# Mutating a nanobody against a bacterial DUF2695 protein

The starting design is a 120-residue nanobody (VHH) set against a mostly helical site on a bacterial DUF2695 domain-containing protein.

Target sequence, possibly one domain of the protein: MLQEWKKQQKLDFEKSLPMSREYFEGLFDYLDIKLEKGCSHNQKLTIEYLQKYELEEERILSWLRDNGGYCDCEILMNVEEKFY

Starting nanobody: EVQLVESGGGLVQAGGSLRLSCAASGFTFSGSSMTWYRQAPGKEREWVAAINRNGRIRYADSVKGRFTISRDNSKNTVYLQMNSLKPEDTAVYYCNVNAYISDDDIEFYWGQGTQVTVSS

Here is the predicted structure of the unmutated complex.
Amino acid sequence: MLQEWKKQQKLDFEKSLPMSREYFEGLFDYLDIKLEKGCSHNQKLTIEYLQKYELEEERILSWLRDNGGYCDCEILMNVEEKFY
Amino acid sequence: EVQLVESGGGLVQAGGSLRLSCAASGFTFSGSSMTWYRQAPGKEREWVAAINRNGRIRYADSVKGRFTISRDNSKNTVYLQMNSLKPEDTAVYYCNVNAYISDDDIEFYWGQGTQVTVSS
Repeated sequence: MLQEWKKQQKLDFEKSLPMSREYFEGLFDYLDIKLEKGCSHNQKLTIEYLQKYELEEERILSWLRDNGGYCDCEILMNVEEKFY
Repeated sequence: EVQLVESGGGLVQAGGSLRLSCAASGFTFSGSSMTWYRQAPGKEREWVAAINRNGRIRYADSVKGRFTISRDNSKNTVYLQMNSLKPEDTAVYYCNVNAYISDDDIEFYWGQGTQVTVSS
């Protein structure tokens, strides 16, 4: 019963993604490289990524904030771990 | 020219094992994320296992404990060791590699897939 509840939560997370997993994996790789120079404490690099691949900005940025990614570095620190 | 070639698929009895490989050519993918997906007839593609640039690994619950993902950067190859195979694992298996081409570009490479068929 507890195991089935945990499994259902994982299924709900995957279904809740505002873009496909491969685009999230690409975002994390992109931010890792770009943030070598430091973080501006905003979502600027993420916005550049979303614009480059013509992804929906408002919904995805809101989802990232709801999951602990208020800036580019928090996306790596807090959001990526939800995928691993 | 970049190519991804999956191999190692085939027909196997339930309870058996297979080892899939995804080999890259024309491109070095160290430092990139790698993901295995699968798609059964009439179903949506689902992720199976992922290994990121830092070596962190995640499995779908349906395969955890039975499948093992690994990478060998010296061979530009990612592996999926599949043990205790079930008929439900029957699918075409795809690898996906994200490659950082330049400061501004990530390329998303997909292989053509390898068929895995598990019989009772």

Numbering is sequential along each chain and follows no antibody scheme. All structures are predictions, and every effect described comes from a computed assessment of the interface, not from an experiment.

The nanobody uses both loops and framework. From CDR1 and CDR2, Ser33 hydrogen-bonds to target Asp29, Arg53 forms salt bridges with target Asp29, Asp32 and Glu80, and Arg58 rests on target Tyr84. In CDR3, Tyr100, Ile106 and Phe108 cover a stretch that includes target Tyr23, Gly26, Tyr30, Ile33 and Tyr53, while Asp104 and Asp105 pair with target Lys34 and Lys52. Framework residues Tyr37, Arg45 and Trp110 gather around target Glu22, and Asp61 pairs with target Lys10.

Each variant mutates the nanobody and is compared with the running best, initially this design.

## p.Arg53Ser

Predicted binding is weaker with p.Arg53Ser in CDR2. The arginine packs against target Phe28 and pairs with the acidic Asp29, Asp32 and Glu80. The serine variant cannot be placed reliably, so its contacts are unknown, but a short, neutral side chain probably cannot serve this acidic patch.

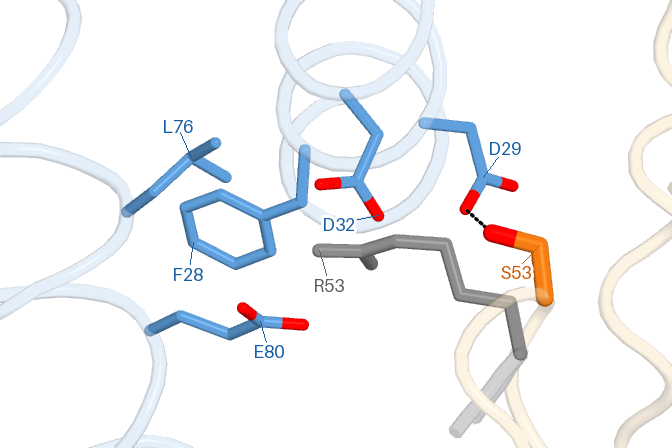
Nanobody p.Arg53Ser beside target Phe28, Asp29, Asp32 and Glu80, with the old side chain gray, the new one orange and target residues blue. Dashes in these pictures mark polar contacts in a single prediction; the text follows the consensus of the predictions, so the two can differ.

## p.Tyr100Thr

The CDR3 mutation p.Tyr100Thr strengthens predicted binding. Both side chains pack against target Ile33, suggesting that threonine's small branch is enough there. Elsewhere, nanobody Arg58 moves its hydrogen bond from the backbone of target Tyr84 to that of Lys82, and nanobody Asp104 loses a backbone hydrogen bond to target Lys52. These shifts do not clearly explain the gain. This variant becomes the running best.

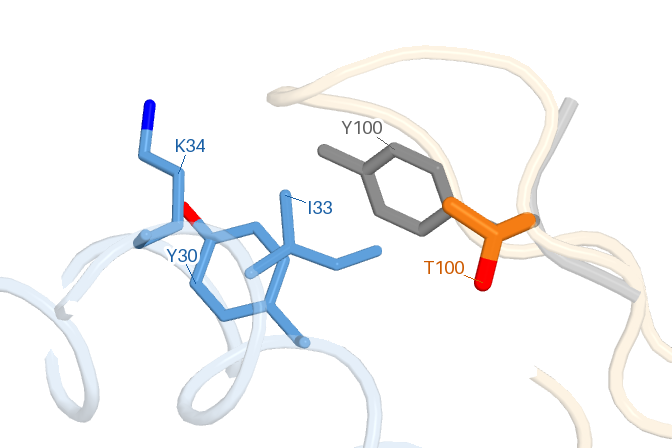
Nanobody p.Tyr100Thr with target Tyr30, Ile33 and Lys34.

## p.Asp103Leu

With p.Asp103Leu, also in CDR3, predicted binding weakens. The aspartate only grazes target Tyr30, Ile33, Lys34 and Lys37, and leucine just brushes Ile33 and Lys34. Nanobody Asp105 also stops packing against target Lys52. A negative charge may be useful near these lysines even without a salt bridge.

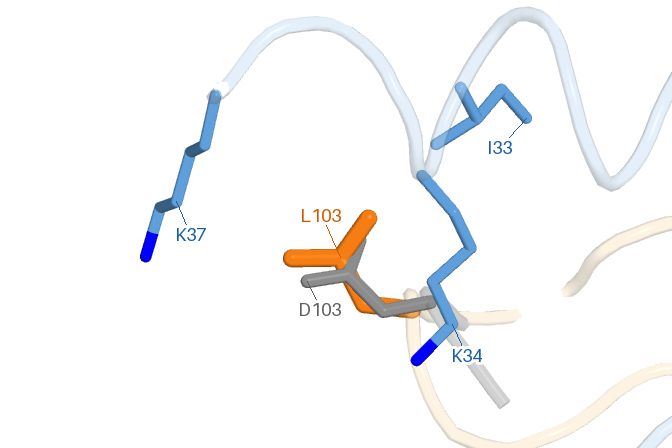
Nanobody p.Asp103Leu near target Ile33, Lys34 and Lys37.

## p.Asn98His and p.Phe108Pro

Combining p.Asn98His and p.Phe108Pro in CDR3 makes predicted binding much weaker. Asn98 sits loosely by target Glu22, Glu25, Gly26 and Asp29, whereas Phe108 lies against target Tyr23, Gly26 and Tyr53. No dependable arrangement emerges for the variant. Proline removes an aromatic ring and constrains the backbone, but its effect cannot be separated from the histidine's.

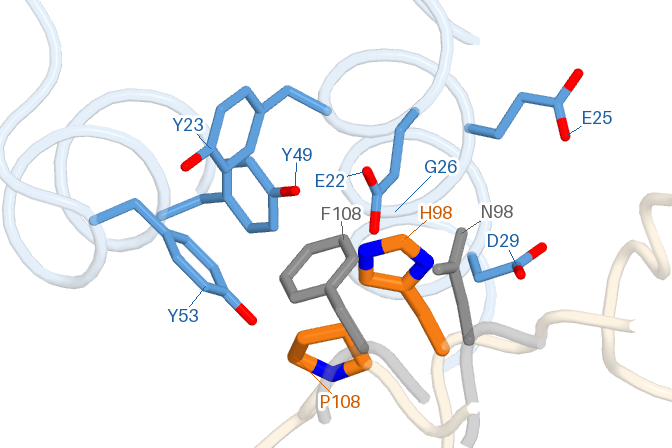
Nanobody p.Asn98His and p.Phe108Pro with target Glu22, Tyr23, Glu25, Gly26, Asp29 and Tyr53.

## p.Arg58Leu

Predicted binding is far weaker after p.Arg58Leu in CDR2. Although the arginine lies near the like charge of target Lys10, it packs on target Tyr84 and hydrogen-bonds to the backbone of Lys82. With leucine, the complex is too uncertain to read. The position may need a polar or flat side chain beside the tyrosine ring.

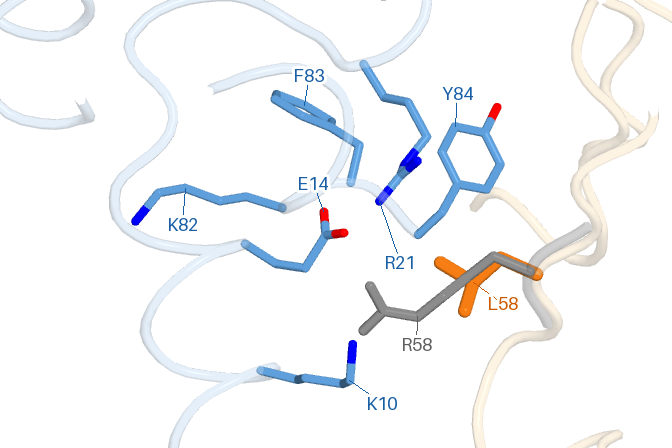
Nanobody p.Arg58Leu among target Lys10, Lys82, Phe83 and Tyr84.

## p.Asn96His and p.Asn98Arg

Together, p.Asn96His and p.Asn98Arg in CDR3 give stronger predicted binding. Both asparagines make only glancing contact. His96 now packs against target Glu22, and Arg98 lies along target Glu25, forming salt bridges with it and Asp29. Nanobody Thr35 gains a hydrogen bond to target Glu25, while nanobody Asn52 loses one to target Glu80.

Longer side chains and added positive charge plausibly suit this acidic helix face, though neither mutation is isolated. Both join Thr100 in the running best.

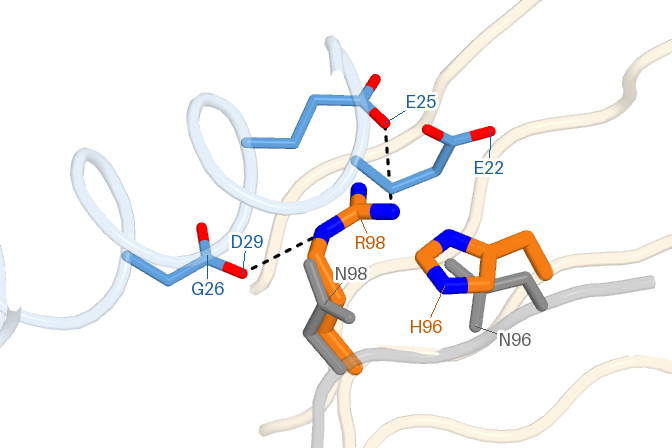
Nanobody p.Asn96His and p.Asn98Arg facing target Glu22, Glu25, Gly26 and Asp29.

## p.Arg53Thr

Introducing p.Arg53Thr weakens predicted binding. In the running best, Arg53 forms a salt bridge with target Asp32 and packs against target Ile33. Threonine instead rests on target Asp29, and nanobody Asn54 loses its hydrogen bond to target Asp32. The lost grip on that aspartate likely accounts for the decline.

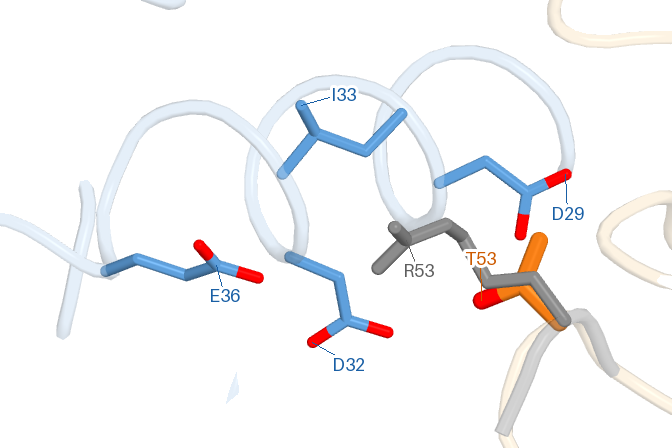
Nanobody p.Arg53Thr with target Asp29, Asp32, Ile33 and Glu36.

## p.Phe108Ser

On its own, p.Phe108Ser leaves predicted binding much weaker, and the nanobody finds no trustworthy placement. The phenylalanine contacts target Tyr23, Gly26 and Tyr53. Because glycine has no side chain, it leaves room between the tyrosines that a ring can fill and serine presumably cannot.

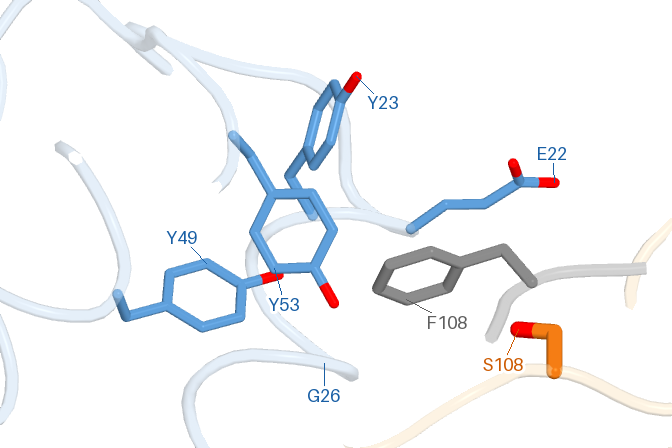
Nanobody p.Phe108Ser by target Tyr23, Gly26, Tyr49 and Tyr53.

## p.Arg53Ser with His96, Arg98 and Thr100

Repeating p.Arg53Ser on the current running best sharply weakens predicted binding. The arginine's contacts with target Asp32 and Ile33 are given up, and the modelled complex is again unreliable. The positive charge added at nanobody position 98 apparently cannot stand in for this one.

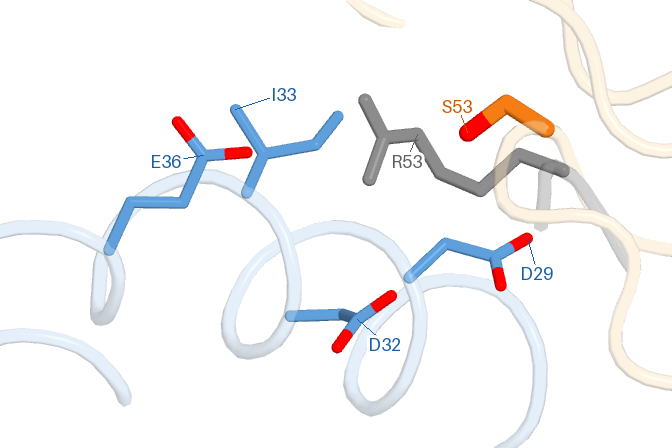
Nanobody p.Arg53Ser near target Asp29, Asp32, Ile33 and Glu36.

## p.His96Tyr and p.Asp104Tyr

Much weaker predicted binding follows from p.His96Tyr with p.Asp104Tyr. Tyr96 keeps histidine's packing on target Glu22, hydrogen-bonds to that residue's backbone and reaches target Glu25. Tyr104 merely packs against target Lys34, where aspartate has a salt bridge plus a backbone hydrogen bond to target Lys52.

New packing elsewhere, including nanobody Ile106 on target Ile33, does not compensate. The lost charge pair is a plausible cause, but either tyrosine could contribute.

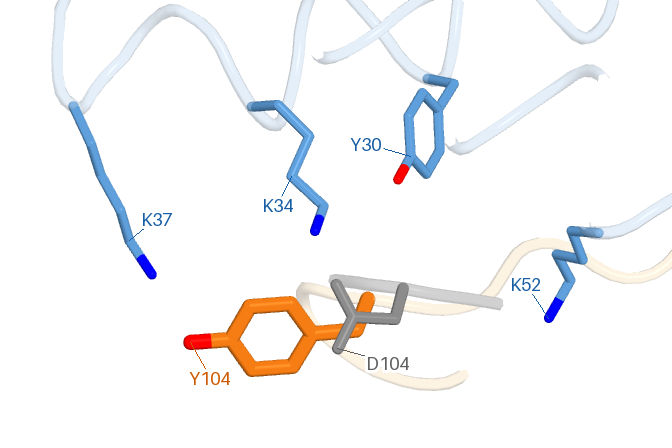
Nanobody p.Asp104Tyr with target Tyr30, Lys34, Lys37 and Lys52.

## p.Ser33Asn and p.Arg53Tyr

Pairing p.Ser33Asn in CDR1 with p.Arg53Tyr in CDR2 makes predicted binding weaker. Nanobody Asn33 keeps serine's hydrogen bond to target Asp29 and adds packing. The new tyrosine offers target Asp32 a hydrogen bond in place of a salt bridge and no longer packs on target Ile33. Nanobody Arg56 gains a salt bridge to target Glu80, but nanobody Thr35 and Asn54 lose hydrogen bonds. The result fits a preference for arginine at position 53, without isolating it.

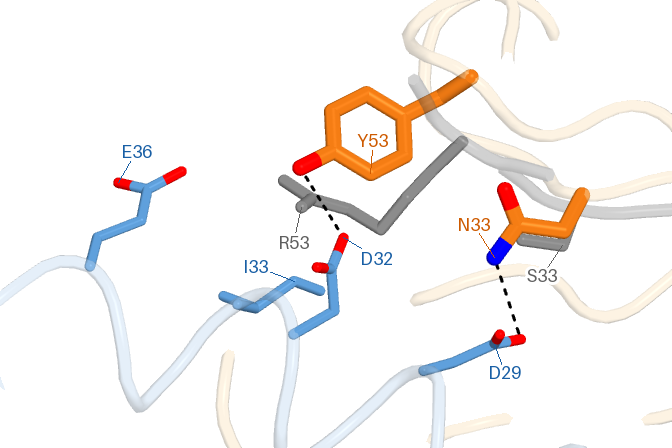
Nanobody p.Ser33Asn and p.Arg53Tyr beside target Asp29, Asp32, Ile33 and Glu36.

## p.Asp104Leu

Predicted binding weakens with p.Asp104Leu. The salt bridge to target Lys34 and the backbone hydrogen bond to target Lys52 both disappear, and leucine only skims those lysines and target Tyr30. This single mutation supports the inference that the position is better served by negative charge than by hydrophobic bulk.

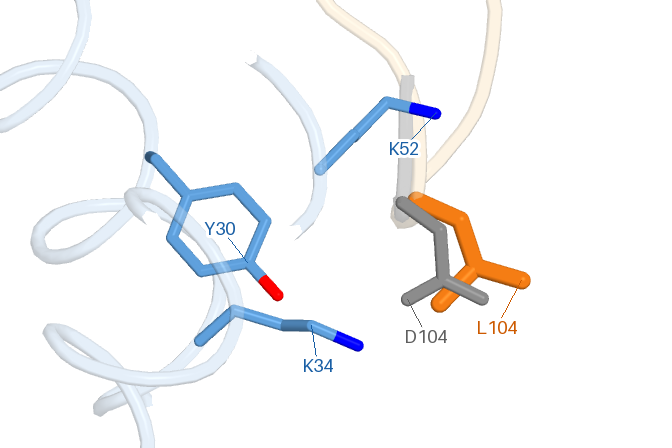
Nanobody p.Asp104Leu near target Tyr30, Lys34 and Lys52.

## p.Arg98Gln and p.Phe108Leu

The combination of p.Arg98Gln and p.Phe108Leu greatly weakens predicted binding and leaves the docking unresolved. Glutamine lacks the charge that pairs Arg98 with target Glu25 and Asp29. Leucine is hydrophobic but lacks the flat ring that Phe108 lays against target Tyr23, Gly26 and Tyr53. Either loss, or both, could be responsible.

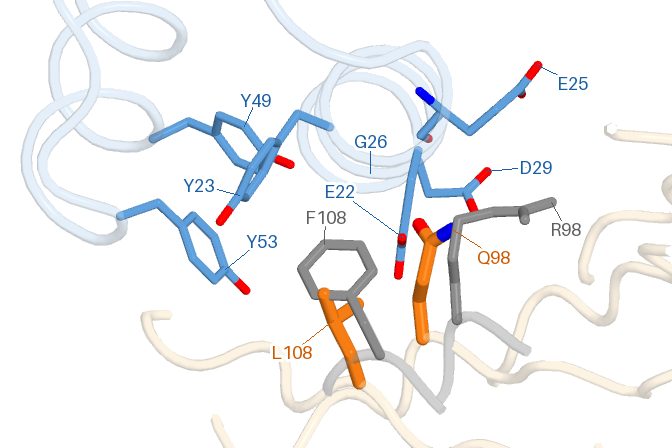
Nanobody p.Arg98Gln and p.Phe108Leu with target Tyr23, Glu25, Gly26, Asp29 and Tyr53.

## p.Asp105Asn

Predicted binding is essentially unchanged by p.Asp105Asn in CDR3. The aspartate's starting salt bridge is already absent in the running best, and both side chains sit at the fringe of target Lys52 and Tyr53, so the charge seems dispensable. Nanobody Arg53 gains a salt bridge to target Glu36, while nanobody Tyr37 loses packing on target Glu22. The running best stays as it is.

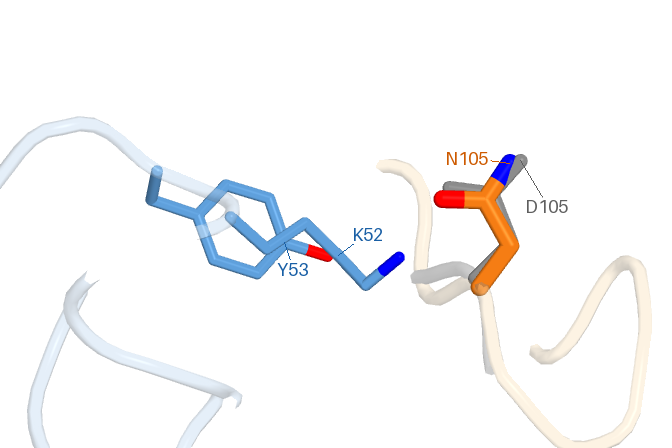
Nanobody p.Asp105Asn next to target Lys52 and Tyr53.

## p.Arg58His

With p.Arg58His, predicted binding stays about level. Arg58 now only packs against target Tyr84, and histidine does the same. Nanobody His96 gains a hydrogen bond to target Glu22, while nanobody Thr35 and Asn54 lose theirs. Histidine may preserve a flat, polar surface that leucine lacks, although leucine was tried on an earlier background. Arg58 is retained.

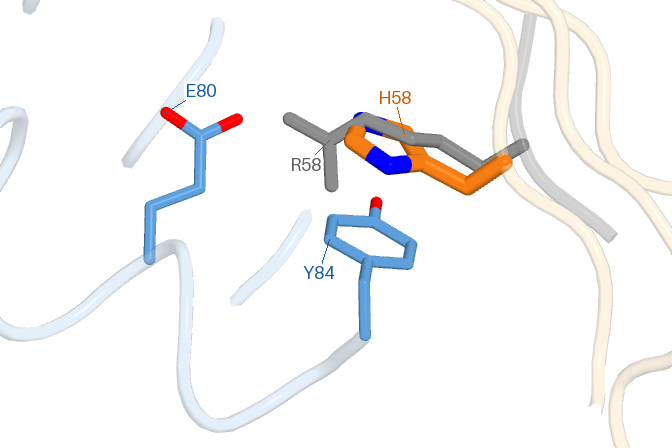
Nanobody p.Arg58His with target Glu80 and Tyr84.

## p.Phe108Thr

After p.Phe108Thr, predicted binding is far weaker and no convincing complex forms in the model. Threonine probably cannot span target Tyr23, Gly26 and Tyr53 as the ring does. Exchanging an aromatic residue for threonine thus has opposite effects at nanobody positions 100 and 108.

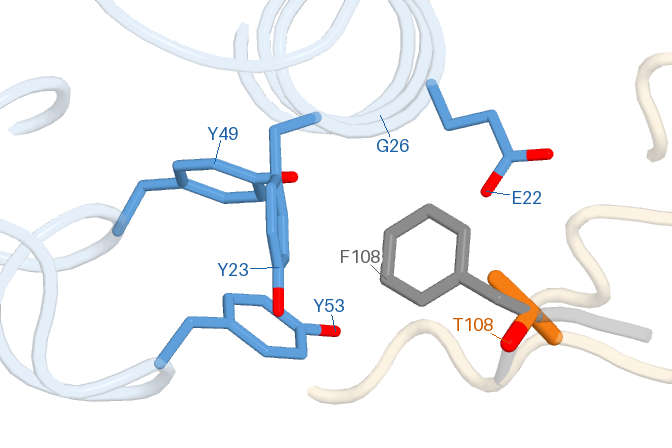
Nanobody p.Phe108Thr by target Tyr23, Gly26, Tyr49 and Tyr53.

## p.Arg98Tyr

The single mutation p.Arg98Tyr makes predicted binding much weaker. The salt bridges to target Glu25 and Asp29 vanish, and the nanobody shifts. Tyr98 packs against target Gly26, Tyr30, Tyr49 and Tyr53, hydrogen-bonding to the last. Nanobody Asn52 regains its bond to target Glu80, but nanobody Tyr37 loses contact with target Arg21, Glu22 and Glu25. Arginine may help hold the nanobody in register on the acidic helix, a role that extra packing does not replace.

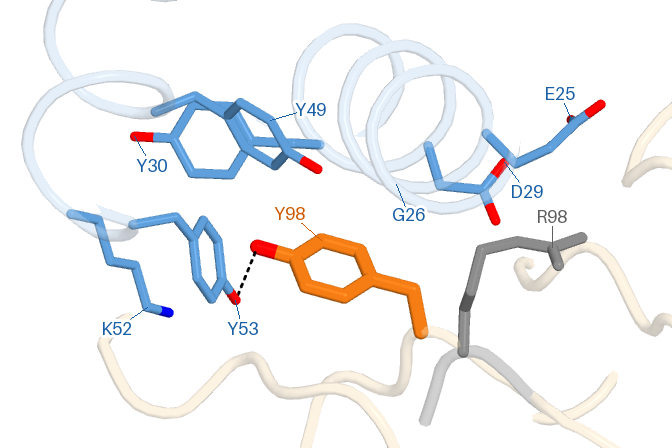
Nanobody p.Arg98Tyr with target Glu25, Gly26, Asp29, Tyr30, Tyr49 and Tyr53.

## p.Asp105Tyr

Predicted binding grows stronger with p.Asp105Tyr. Aspartate grazes target Lys52 and Tyr53, and tyrosine only brushes the latter, so direct contacts do not explain the gain. Around target Glu22, nanobody Phe108 gains packing, Trp110 trades packing for a hydrogen bond, and Tyr37 loses packing. Since asparagine makes no difference, charge removal alone seems insufficient, and the ring may act indirectly on the loop. This variant becomes the running best.

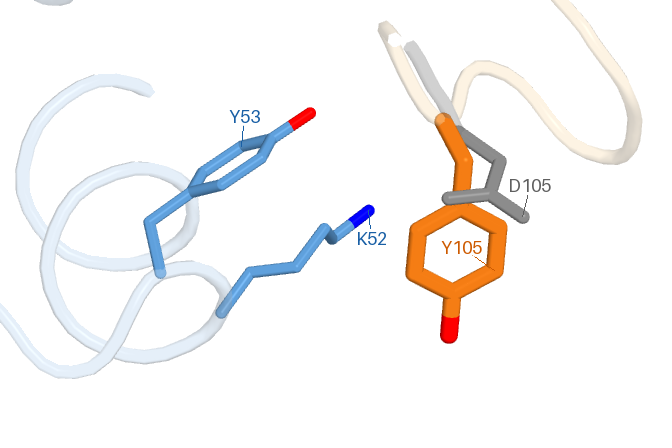
Nanobody p.Asp105Tyr beside target Lys52 and Tyr53.

## The resulting nanobody

The best design overall carries p.Asn96His, p.Asn98Arg, p.Tyr100Thr and p.Asp105Tyr, all in CDR3. Its predicted binding is much stronger than that of the starting design, though confidence in the modelled interface is only moderate.

Final nanobody: EVQLVESGGGLVQAGGSLRLSCAASGFTFSGSSMTWYRQAPGKEREWVAAINRNGRIRYADSVKGRFTISRDNSKNTVYLQMNSLKPEDTAVYYCHVRATISDDYIEFYWGQGTQVTVSS

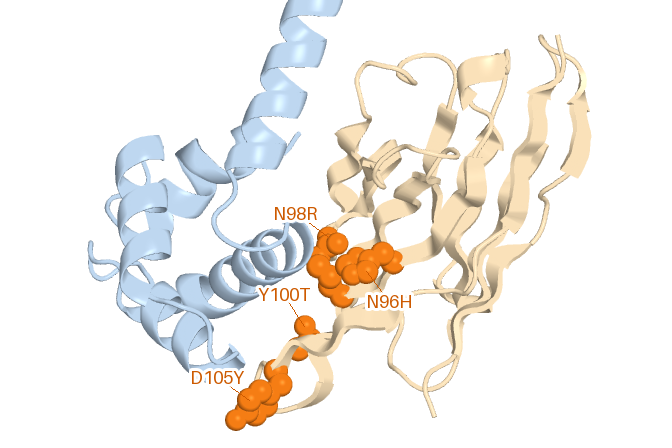
The whole final complex, with the target pale blue, the nanobody pale orange and side chains that differ from the start as orange spheres.

## What this target wants from a binder

The predictions favor long, positively charged side chains along the target's acidic face: nanobody Arg98 against target Glu25 and Asp29, and nanobody Arg53 against target Asp32. They also favor an aromatic ring at nanobody position 108, lying over target Gly26 beside Tyr23 and Tyr53, and an acidic residue at position 104 to meet target Lys34.

Around these anchors, the modelled interface uses nanobody His96 at target Glu22, a compact Thr100 at target Ile33, and a flat, polar arginine or histidine at position 58 against target Tyr84. Tyrosine is favored at nanobody position 105, for reasons that remain unclear. Nanobody Tyr37, Trp47, Asp61, Ile106 and Trp110 also make contact, but no variant tests them.

The predictions disfavor neutral replacements for nanobody Arg53 or Arg98, small side chains at position 108, and leucine at positions 58, 103 or 104. Added bulk or packing appears to be a poor trade for a well-placed charge pair on this target.